User: Which surface of the target, a YbhB/YbcL family Raf kinase inhibitor-like protein, does this nanobody cover? Residues are numbered sequentially along each chain, not by an antibody scheme.

Target: MRRLVLVSAGLLSVLVAQGAEMDLNSQAFRPGGMIPAKYTCDGADISPPLTLPDPPAGTKSFALIMDDPDAPVGTWVHWVIWNIPATTRALEENIPKTASLPNGARQGTNDFKRIGYGGPCPPSGTHRYFFKLYALDTTLNLPPETTKSVLEDTMRGHILVQADLIGKYTR

Starting binder: QVQLQESGGGLVQPGGSLRLSCAASGSTSDIFLRGWYRQAPGKQRELVAAISSEGGTYYADSVKGRFTISRDNAKNTVYLQMNSLKPEDTAVYYCTAFDRRDRKLYWGQGTQVTVSS

Predicted complex (target, then binder):
Amino acid sequence: MRRLVLVSAGLLSVLVAQGAEMDLNSQAFRPGGMIPAKYTCDGADISPPLTLPDPPAGTKSFALIMDDPDAPVGTWVHWVIWNIPATTRALEENIPKTASLPNGARQGTNDFKRIGYGGPCPPSGTHRYFFKLYALDTTLNLPPETTKSVLEDTMRGHILVQADLIGKYTR
Amino acid sequence: QVQLQESGGGLVQPGGSLRLSCAASGSTSDIFLRGWYRQAPGKQRELVAAISSEGGTYYADSVKGRFTISRDNAKNTVYLQMNSLKPEDTAVYYCTAFDRRDRKLYWGQGTQVTVSS
Repeated sequence: MRRLVLVSAGLLSVLVAQGAEMDLNSQAFRPGGMIPAKYTCDGADISPPLTLPDPPAGTKSFALIMDDPDAPVGTWVHWVIWNIPATTRALEENIPKTASLPNGARQGTNDFKRIGYGGPCPPSGTHRYFFKLYALDTTLNLPPETTKSVLEDTMRGHILVQADLIGKYTR
Repeated sequence: QVQLQESGGGLVQPGGSLRLSCAASGSTSDIFLRGWYRQAPGKQRELVAAISSEGGTYYADSVKGRFTISRDNAKNTVYLQMNSLKPEDTAVYYCTAFDRRDRKLYWGQGTQVTVSS
């Protein structure tokens, strides 16, 4: 006579909390690819189109910093923008070079001493250009003179997630 | 418009020294970066050294420890001190100025540096 042993397997539910992931993309170039001359000092010098991801829950706004760590005398800041509405899924090309945008976003001062986007302009060789997107749990009250360092200091403690898109340009 | 005038090139033996000078004139108030490029025969121009209006410096790996860029703001002049010169330093040397406002890179006419025994 075989004894039936009923082994009840307890269902162990392992909840793996996955961190939010964001991808920042452009229709104008692939990640790690060459930025078309249209978006550089050799062309129209306008901002490229960007596709923004769905942000994590609790996001109140996006900020974006574009910079070049390969510049001859240190990191060169090309674009500072904040208070992009959390519902935004695209930045169209040619964002106006003004301190205030119609969607409520604000732009600061780049290292060309101008408001808004300044395109790649490496003195020579191939440089990497980092488009750094931040999902923030707040909006920020900052003046139009805001630089990268001021934006970074003010964002500290408010960043939910960051996404980077890297483009390259050669002169 | 920015005008750049180079001087100090010439012929020198290996191990010797030269000092290049570059005087700037014209509308210089927005010049952020002053620099030196070189172009050897059959090669692309390369950035050799640069100095910013804030004093930051850059040197190509091939010249680090041998070349020193400096500036004299009163004379609106930058210098390239080139020590321990090698035959591979033979090139036309161009001074440059980058205007951060108009985003133009201005060029001198070039000065020949020849390092040979």

Reply: It covers a patch made mostly of loops. The target's Pro72 and Val73 meet binder residues from CDR1, CDR2 and the framework. The target's aromatic Trp76 and Phe112 lie against Phe98 of the binder's CDR3, and that loop also reaches the target's charged Asp45 and Lys113. All structures and effects on binding described here come from calculation rather than experiment.

User: The first round is Y58W, in CDR2. How does it fare?

Reply: Predicted affinity falls. The binder's Tyr58 rests against the target's Pro72, whereas with tryptophan the nanobody has no reliable placement. The larger ring may be hard to fit beside this loop. The starting design remains the running best.

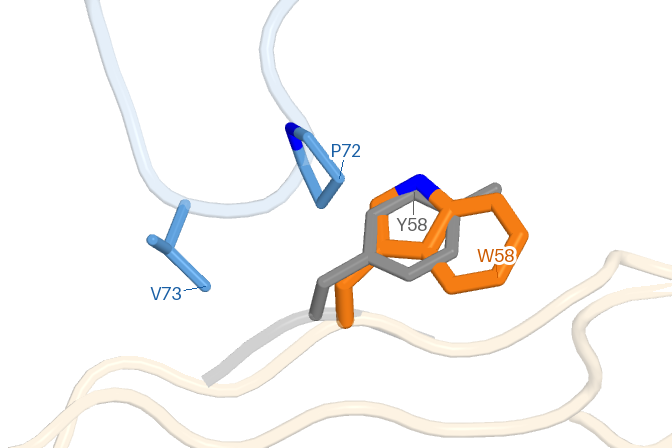
Y58W beside the target's Pro72 and Val73, with the old side chain in gray, the new one in orange and target residues in blue. In every panel, a dashed line is a polar contact in that particular model; the text goes by what most predictions agree on, which may be fewer bonds.

User: What about R103H, in CDR3?

Reply: The calculation disfavors it. The binder's Arg103 forms a salt bridge with the target's Asp45 and lies against its Phe112. Histidine is shorter and mostly neutral, so it probably cannot replace that charge pair, though the variant's pose is too uncertain to tell.

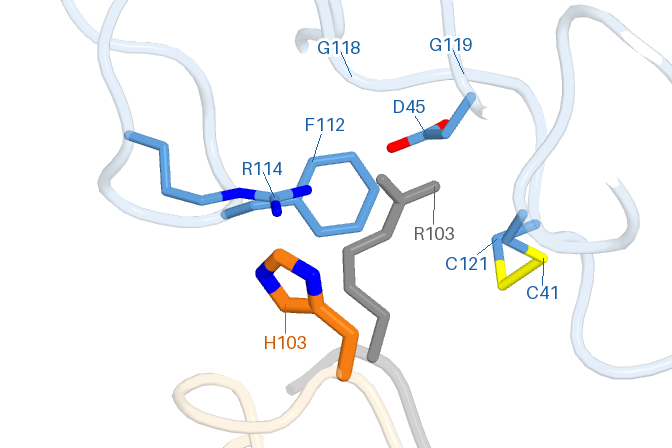
R103H laid onto the earlier design's pose, with target residues including Asp45 and Phe112.

User: What does A50L do in CDR2?

Reply: It is predicted to be harmful. The binder's Ala50 only grazes the target's Val73, and leucine yields no dependable binding geometry. A light contact need not mean that there is room for more atoms.

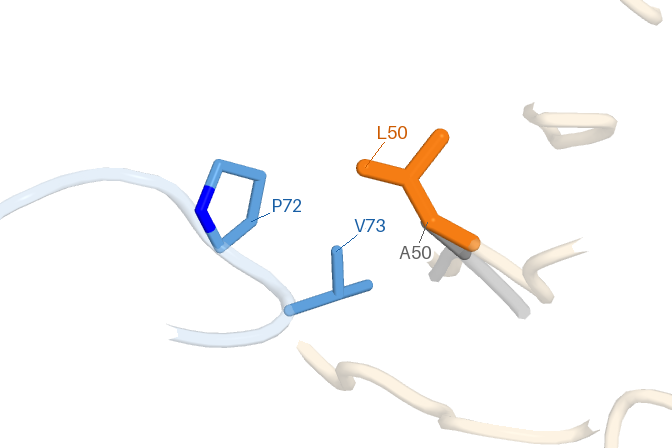
A50L near the target's Pro72 and Val73.

User: And R103Y?

Reply: This swap is computed to be unfavorable. Tyrosine could in principle lie against the target's Phe112 as arginine does, but it has no positive charge for the target's Asp45. That explanation is an inference, since no trustworthy pose emerges.

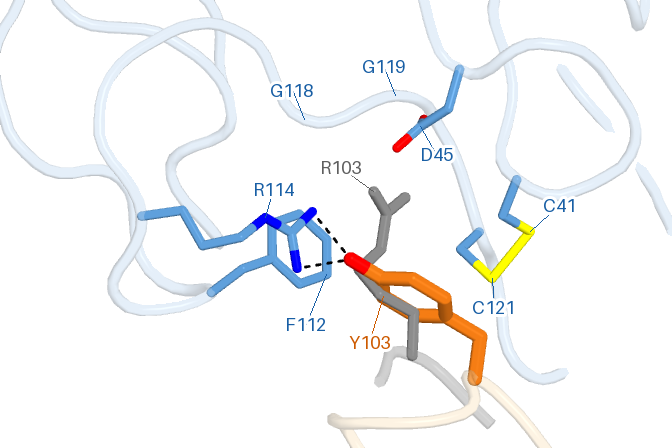
R103Y among target residues including Asp45, Phe112 and Gly119.

User: How does A50V compare with the running best?

Reply: The modelled interface deteriorates. Alanine's light touch on the target's Val73 gives way to a complex that cannot be placed with confidence. Valine, like leucine, may be too bulky for this site.

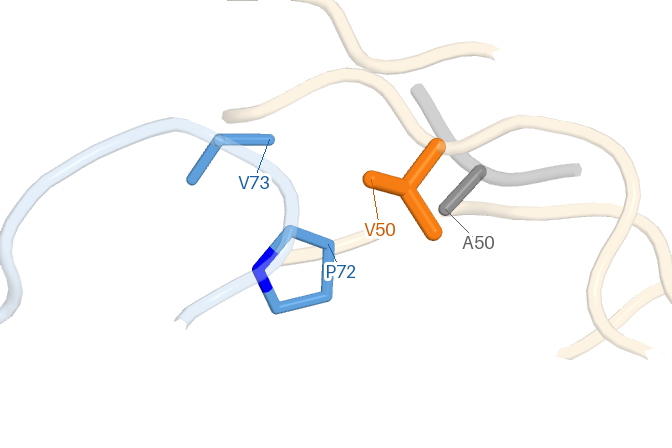
A50V with the target's Pro72 and Val73.

User: What happens with G56A, also in CDR2?

Reply: It is predicted to be harmless, with no clear gain. The added methyl group turns a marginal contact with the target's Val73 into a fuller one, and the binder's Arg100 picks up the target's Trp76. Extra contacts do not always bring a benefit, and the swap is not kept.

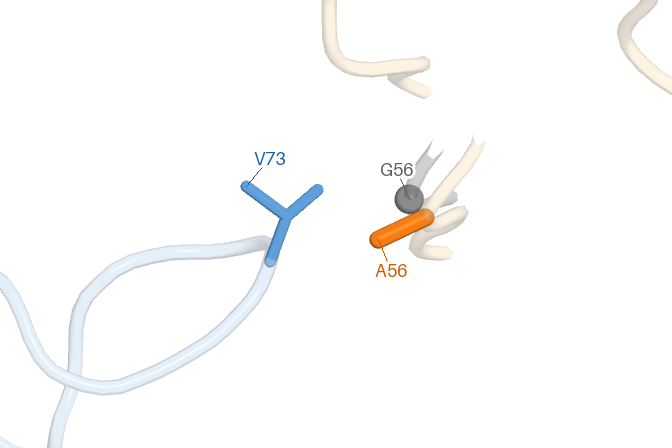
G56A next to the target's Val73.

User: And S52T, in the same loop?

Reply: Predicted affinity falls. The binder's Ser52 sits against the target's Val73, while threonine leaves the docking uncertain. It retains the hydroxyl, so its extra methyl group is the likely difficulty.

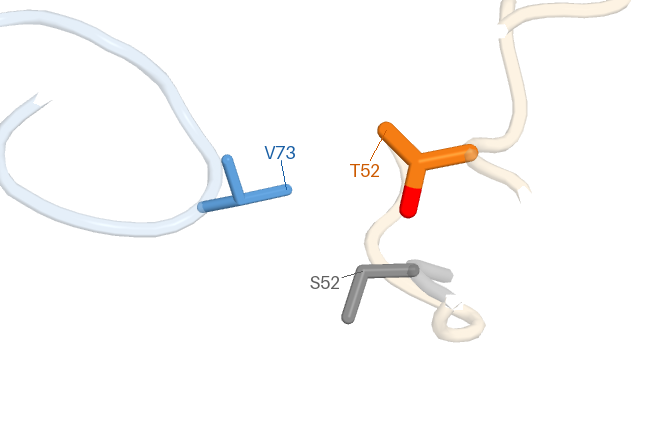
S52T beside the target's Val73.

User: What does S52Y give?

Reply: It is disfavored by the calculation. Serine's contact with the target's Val73 again has no well-defined successor. Two quite different enlargements both lose ground, which suggests limited space here. The starting design is still the running best.

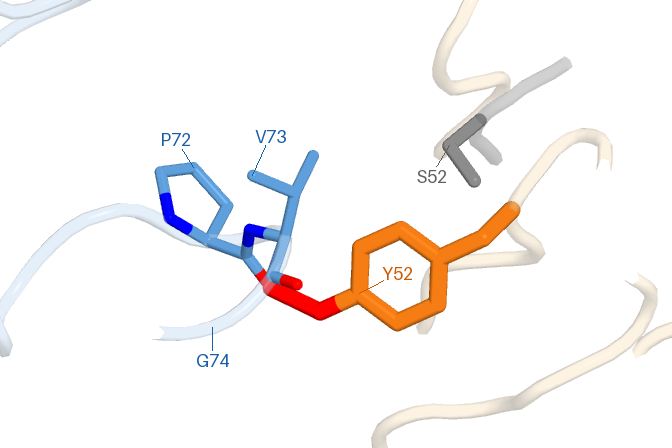
S52Y with the target's Pro72, Val73 and Gly74.

User: How does L105W, in CDR3, turn out?

Reply: Predicted affinity rises sharply. The binder's Leu105 scarcely reaches the target's Pro123, but tryptophan lies against both Pro122 and Pro123 and hydrogen-bonds to the target's backbone at Cys121. Proline rings associate well with aromatic faces, and the indole NH is a donor that leucine's side chain lacks, which together plausibly explain the gain.

Other contacts shift too. The binder's Tyr58, Arg103 and Trp107 gain the target's Val73, Gly118 and Pro123, respectively, while the binder's Phe32 and Tyr37 lose the target's Val73 and Ser124. L105W is carried forward in the running best.

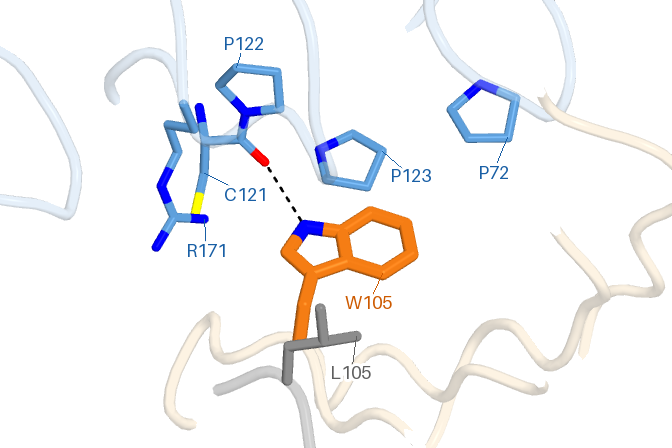
L105W with target residues including Cys121, Pro122 and Pro123.

User: On that background, what does R100K do in CDR3?

Reply: It is computed to be unfavorable. The binder's Arg100 contacts the target's Phe112 and Lys113, despite sharing the latter's positive charge. Lysine keeps only the Lys113 contact, so it seems to give up aromatic packing while remaining positive.

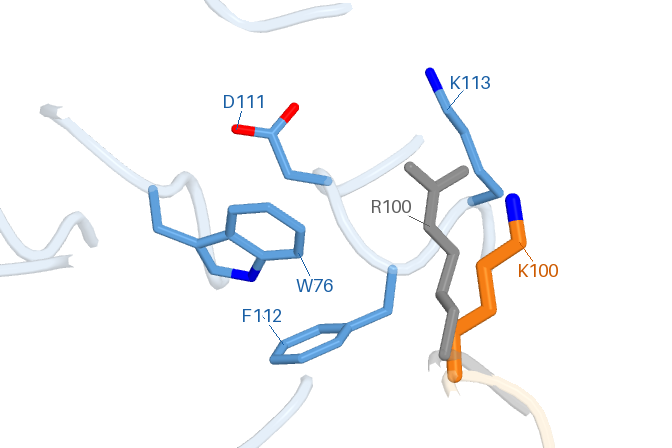
R100K near the target's Trp76, Asp111, Phe112 and Lys113.

User: What comes of Y58V?

Reply: Predicted affinity is about unchanged. The binder's Tyr58 now touches the target's Pro72 and Val73, and valine retains only Val73. The ring therefore appears to offer little net benefit. The running best stays as it is.

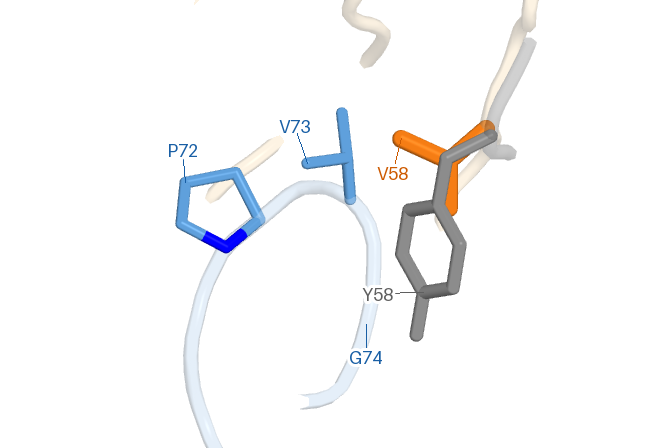
Y58V beside the target's Pro72, Val73 and Gly74.

User: And F98W, in CDR3?

Reply: The calculation strongly disfavors it. The binder's Phe98 nestles against the target's Phe112, and with tryptophan no convincing arrangement of the complex is found. This aromatic contact may be too snug for a double ring.

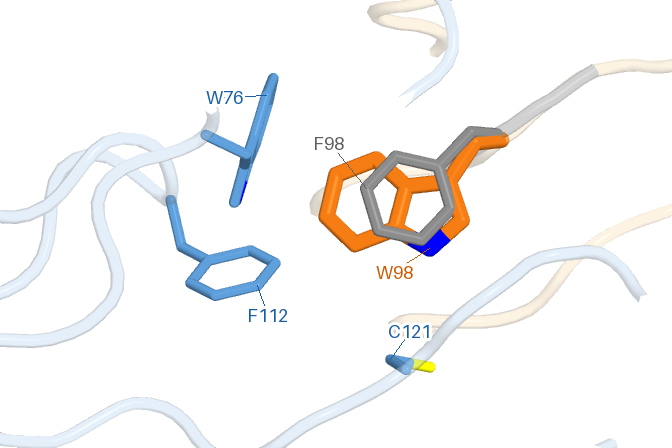
F98W laid onto the earlier design's pose, with the target's Trp76, Phe112 and Cys121.

User: What is the result of E54W, in CDR2?

Reply: Predicted affinity falls steeply. The binder's Glu54 just brushes the target's Lys113, and tryptophan makes no consistent contact with the target. Losing a negative charge near that lysine may matter, but the contacts do not explain so large a drop.

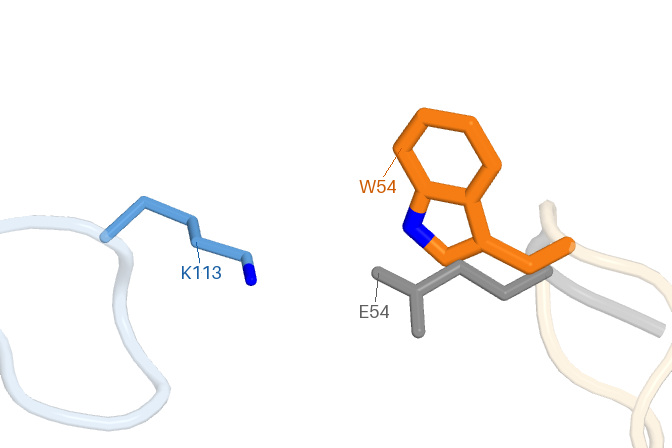
E54W near the target's Lys113.

User: How does the round with Y58G go?

Reply: The modelled interface improves, and Y58G joins L105W in the running best. Tyrosine leans on the target's Pro72 and Val73, whereas glycine hardly meets either, so the contacts alone do not account for it. With tryptophan disfavored earlier and valine neutral, one reading is that removing the side chain lets the binder settle more comfortably around this loop.

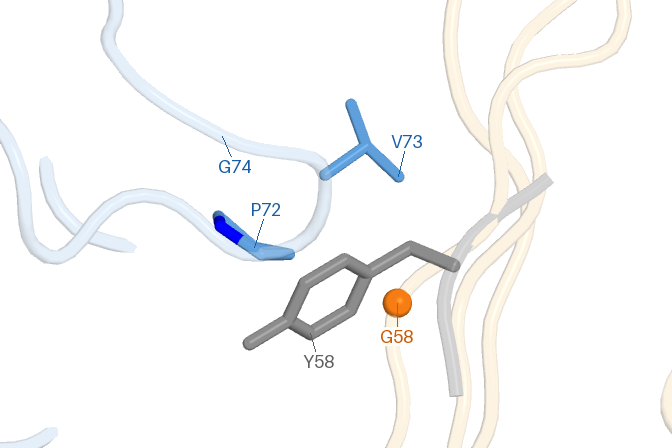
Y58G with the target's Pro72, Val73 and Gly74.

User: What about R103M?

Reply: It is predicted to be harmful. In the running best, the binder's Arg103 pairs with the target's Asp45, contacts its Phe112 and hydrogen-bonds to its Gly119 backbone. Methionine keeps Phe112 and adds the target's Cys41, but loses both polar links. A new salt bridge from the binder's Glu54 to the target's Lys113 does not make up the difference. Together with histidine and tyrosine, this points to a need for arginine's charged tip.

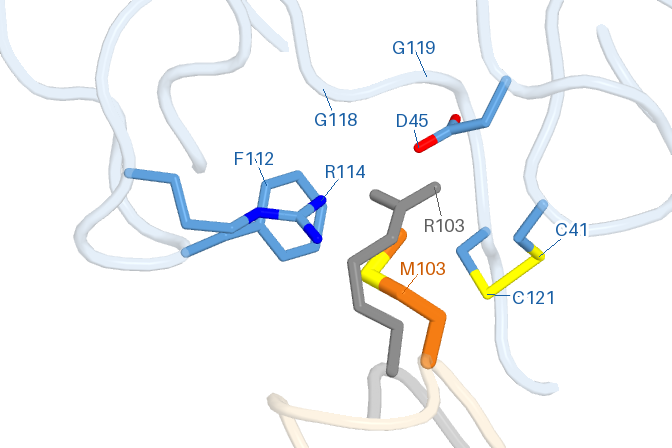
R103M among target residues including Cys41, Asp45, Phe112 and Gly119.

User: How does R100S fare?

Reply: The modelled interface deteriorates. Serine gives up arginine's contacts with the target's Phe112 and Lys113, and instead makes a backbone hydrogen bond to the target's Arg114. The binder's Glu54 pairs with Lys113, and the binder's Phe32 and Arg103 gain the target's Phe112 and Cys41, respectively. The lost side-chain packing apparently outweighs these additions and the relief of charge repulsion.

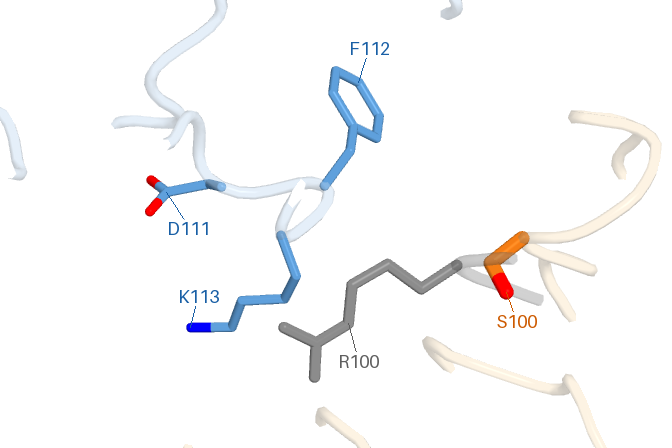
R100S beside the target's Asp111, Phe112 and Lys113.

User: And R100I?

Reply: This swap is predicted to be helpful and enters the running best. Isoleucine keeps the contact with the target's Phe112, adds its Trp76, and puts no positive charge beside its Lys113. The binder's Glu54 forms a salt bridge with that lysine, and the binder's Trp107 reaches the target's Ser124. Serine also removes the charge and allows that bridge, so nonpolar contact with the aromatic rings is probably what sets isoleucine apart.

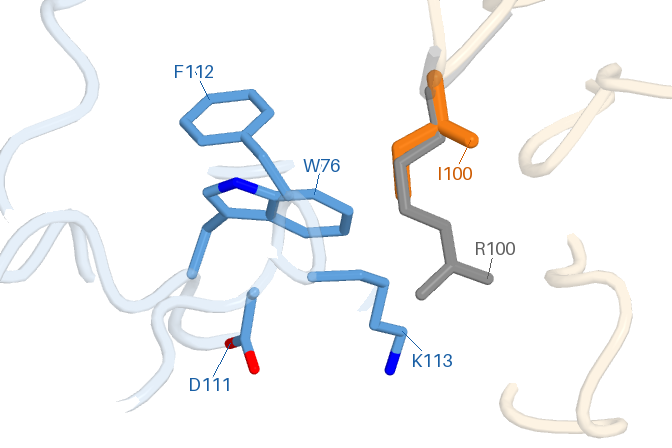
R100I with the target's Trp76, Asp111, Phe112 and Lys113.

User: What does A50V do on this background?

Reply: Predicted affinity falls, so alanine stays. The binder's Ala50 now rests on the target's Pro72, and valine touches both Pro72 and Val73. However, the binder's framework residues Tyr37 and Trp107 both lose the target's Ser124. Added bulk at one site may nudge the binder away from another.

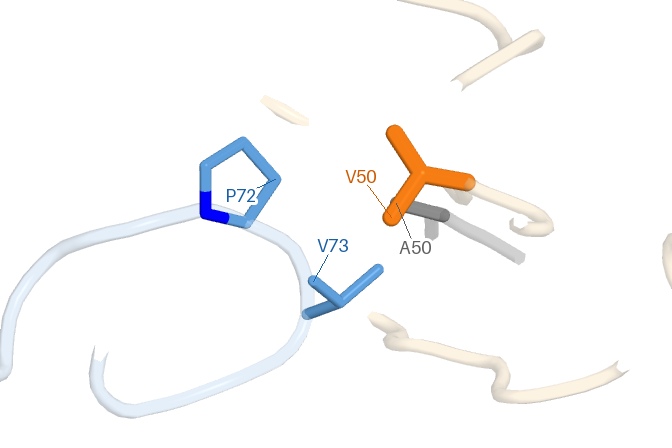
A50V beside the target's Pro72 and Val73.

User: Which design is best overall?

Reply: The one carrying Y58G+R100I+L105W. The calculation favors it by a wide margin over the start, and its interface is predicted with confidence.

Its sequence is: QVQLQESGGGLVQPGGSLRLSCAASGSTSDIFLRGWYRQAPGKQRELVAAISSEGGTGYADSVKGRFTISRDNAKNTVYLQMNSLKPEDTAVYYCTAFDIRDRKWYWGQGTQVTVSS

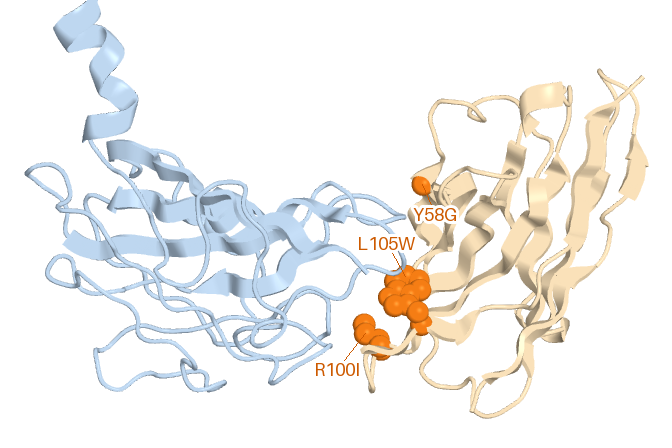
The whole final complex, with the target in pale blue, the binder in pale orange and the Y58G+R100I+L105W sites as orange spheres.

User: What does this target want from a binder?

Reply: The predictions favor an interface carried largely by CDR3. Tryptophan at binder position 105, the largest gain, covers the target's Pro122 and Pro123 and bonds to its Cys121 backbone. Arginine at 103 supplies a charge for the target's Asp45 and a hydrogen bond to its Gly119. Phenylalanine at 98 and isoleucine at 100 offer nonpolar surface to the target's Phe112, with isoleucine also meeting its Trp76.

Around that core, the binder's Glu54 complements the target's Lys113. The binder's Phe32, Leu33 and Leu47 meet the target's Trp76, Val73 and Pro72, respectively, and the binder's Tyr37 and Trp107 cover the target's Pro123 and Ser124, though no swap tests those five positions.

Facing the target's Pro72 and Val73, the predictions favor small CDR2 residues: alanine at 50, serine at 52 and glycine at 58. They disfavor enlarging 50 or 52, placing tryptophan at 54, 58 or 98, using lysine or serine at 100, and giving up the arginine at 103.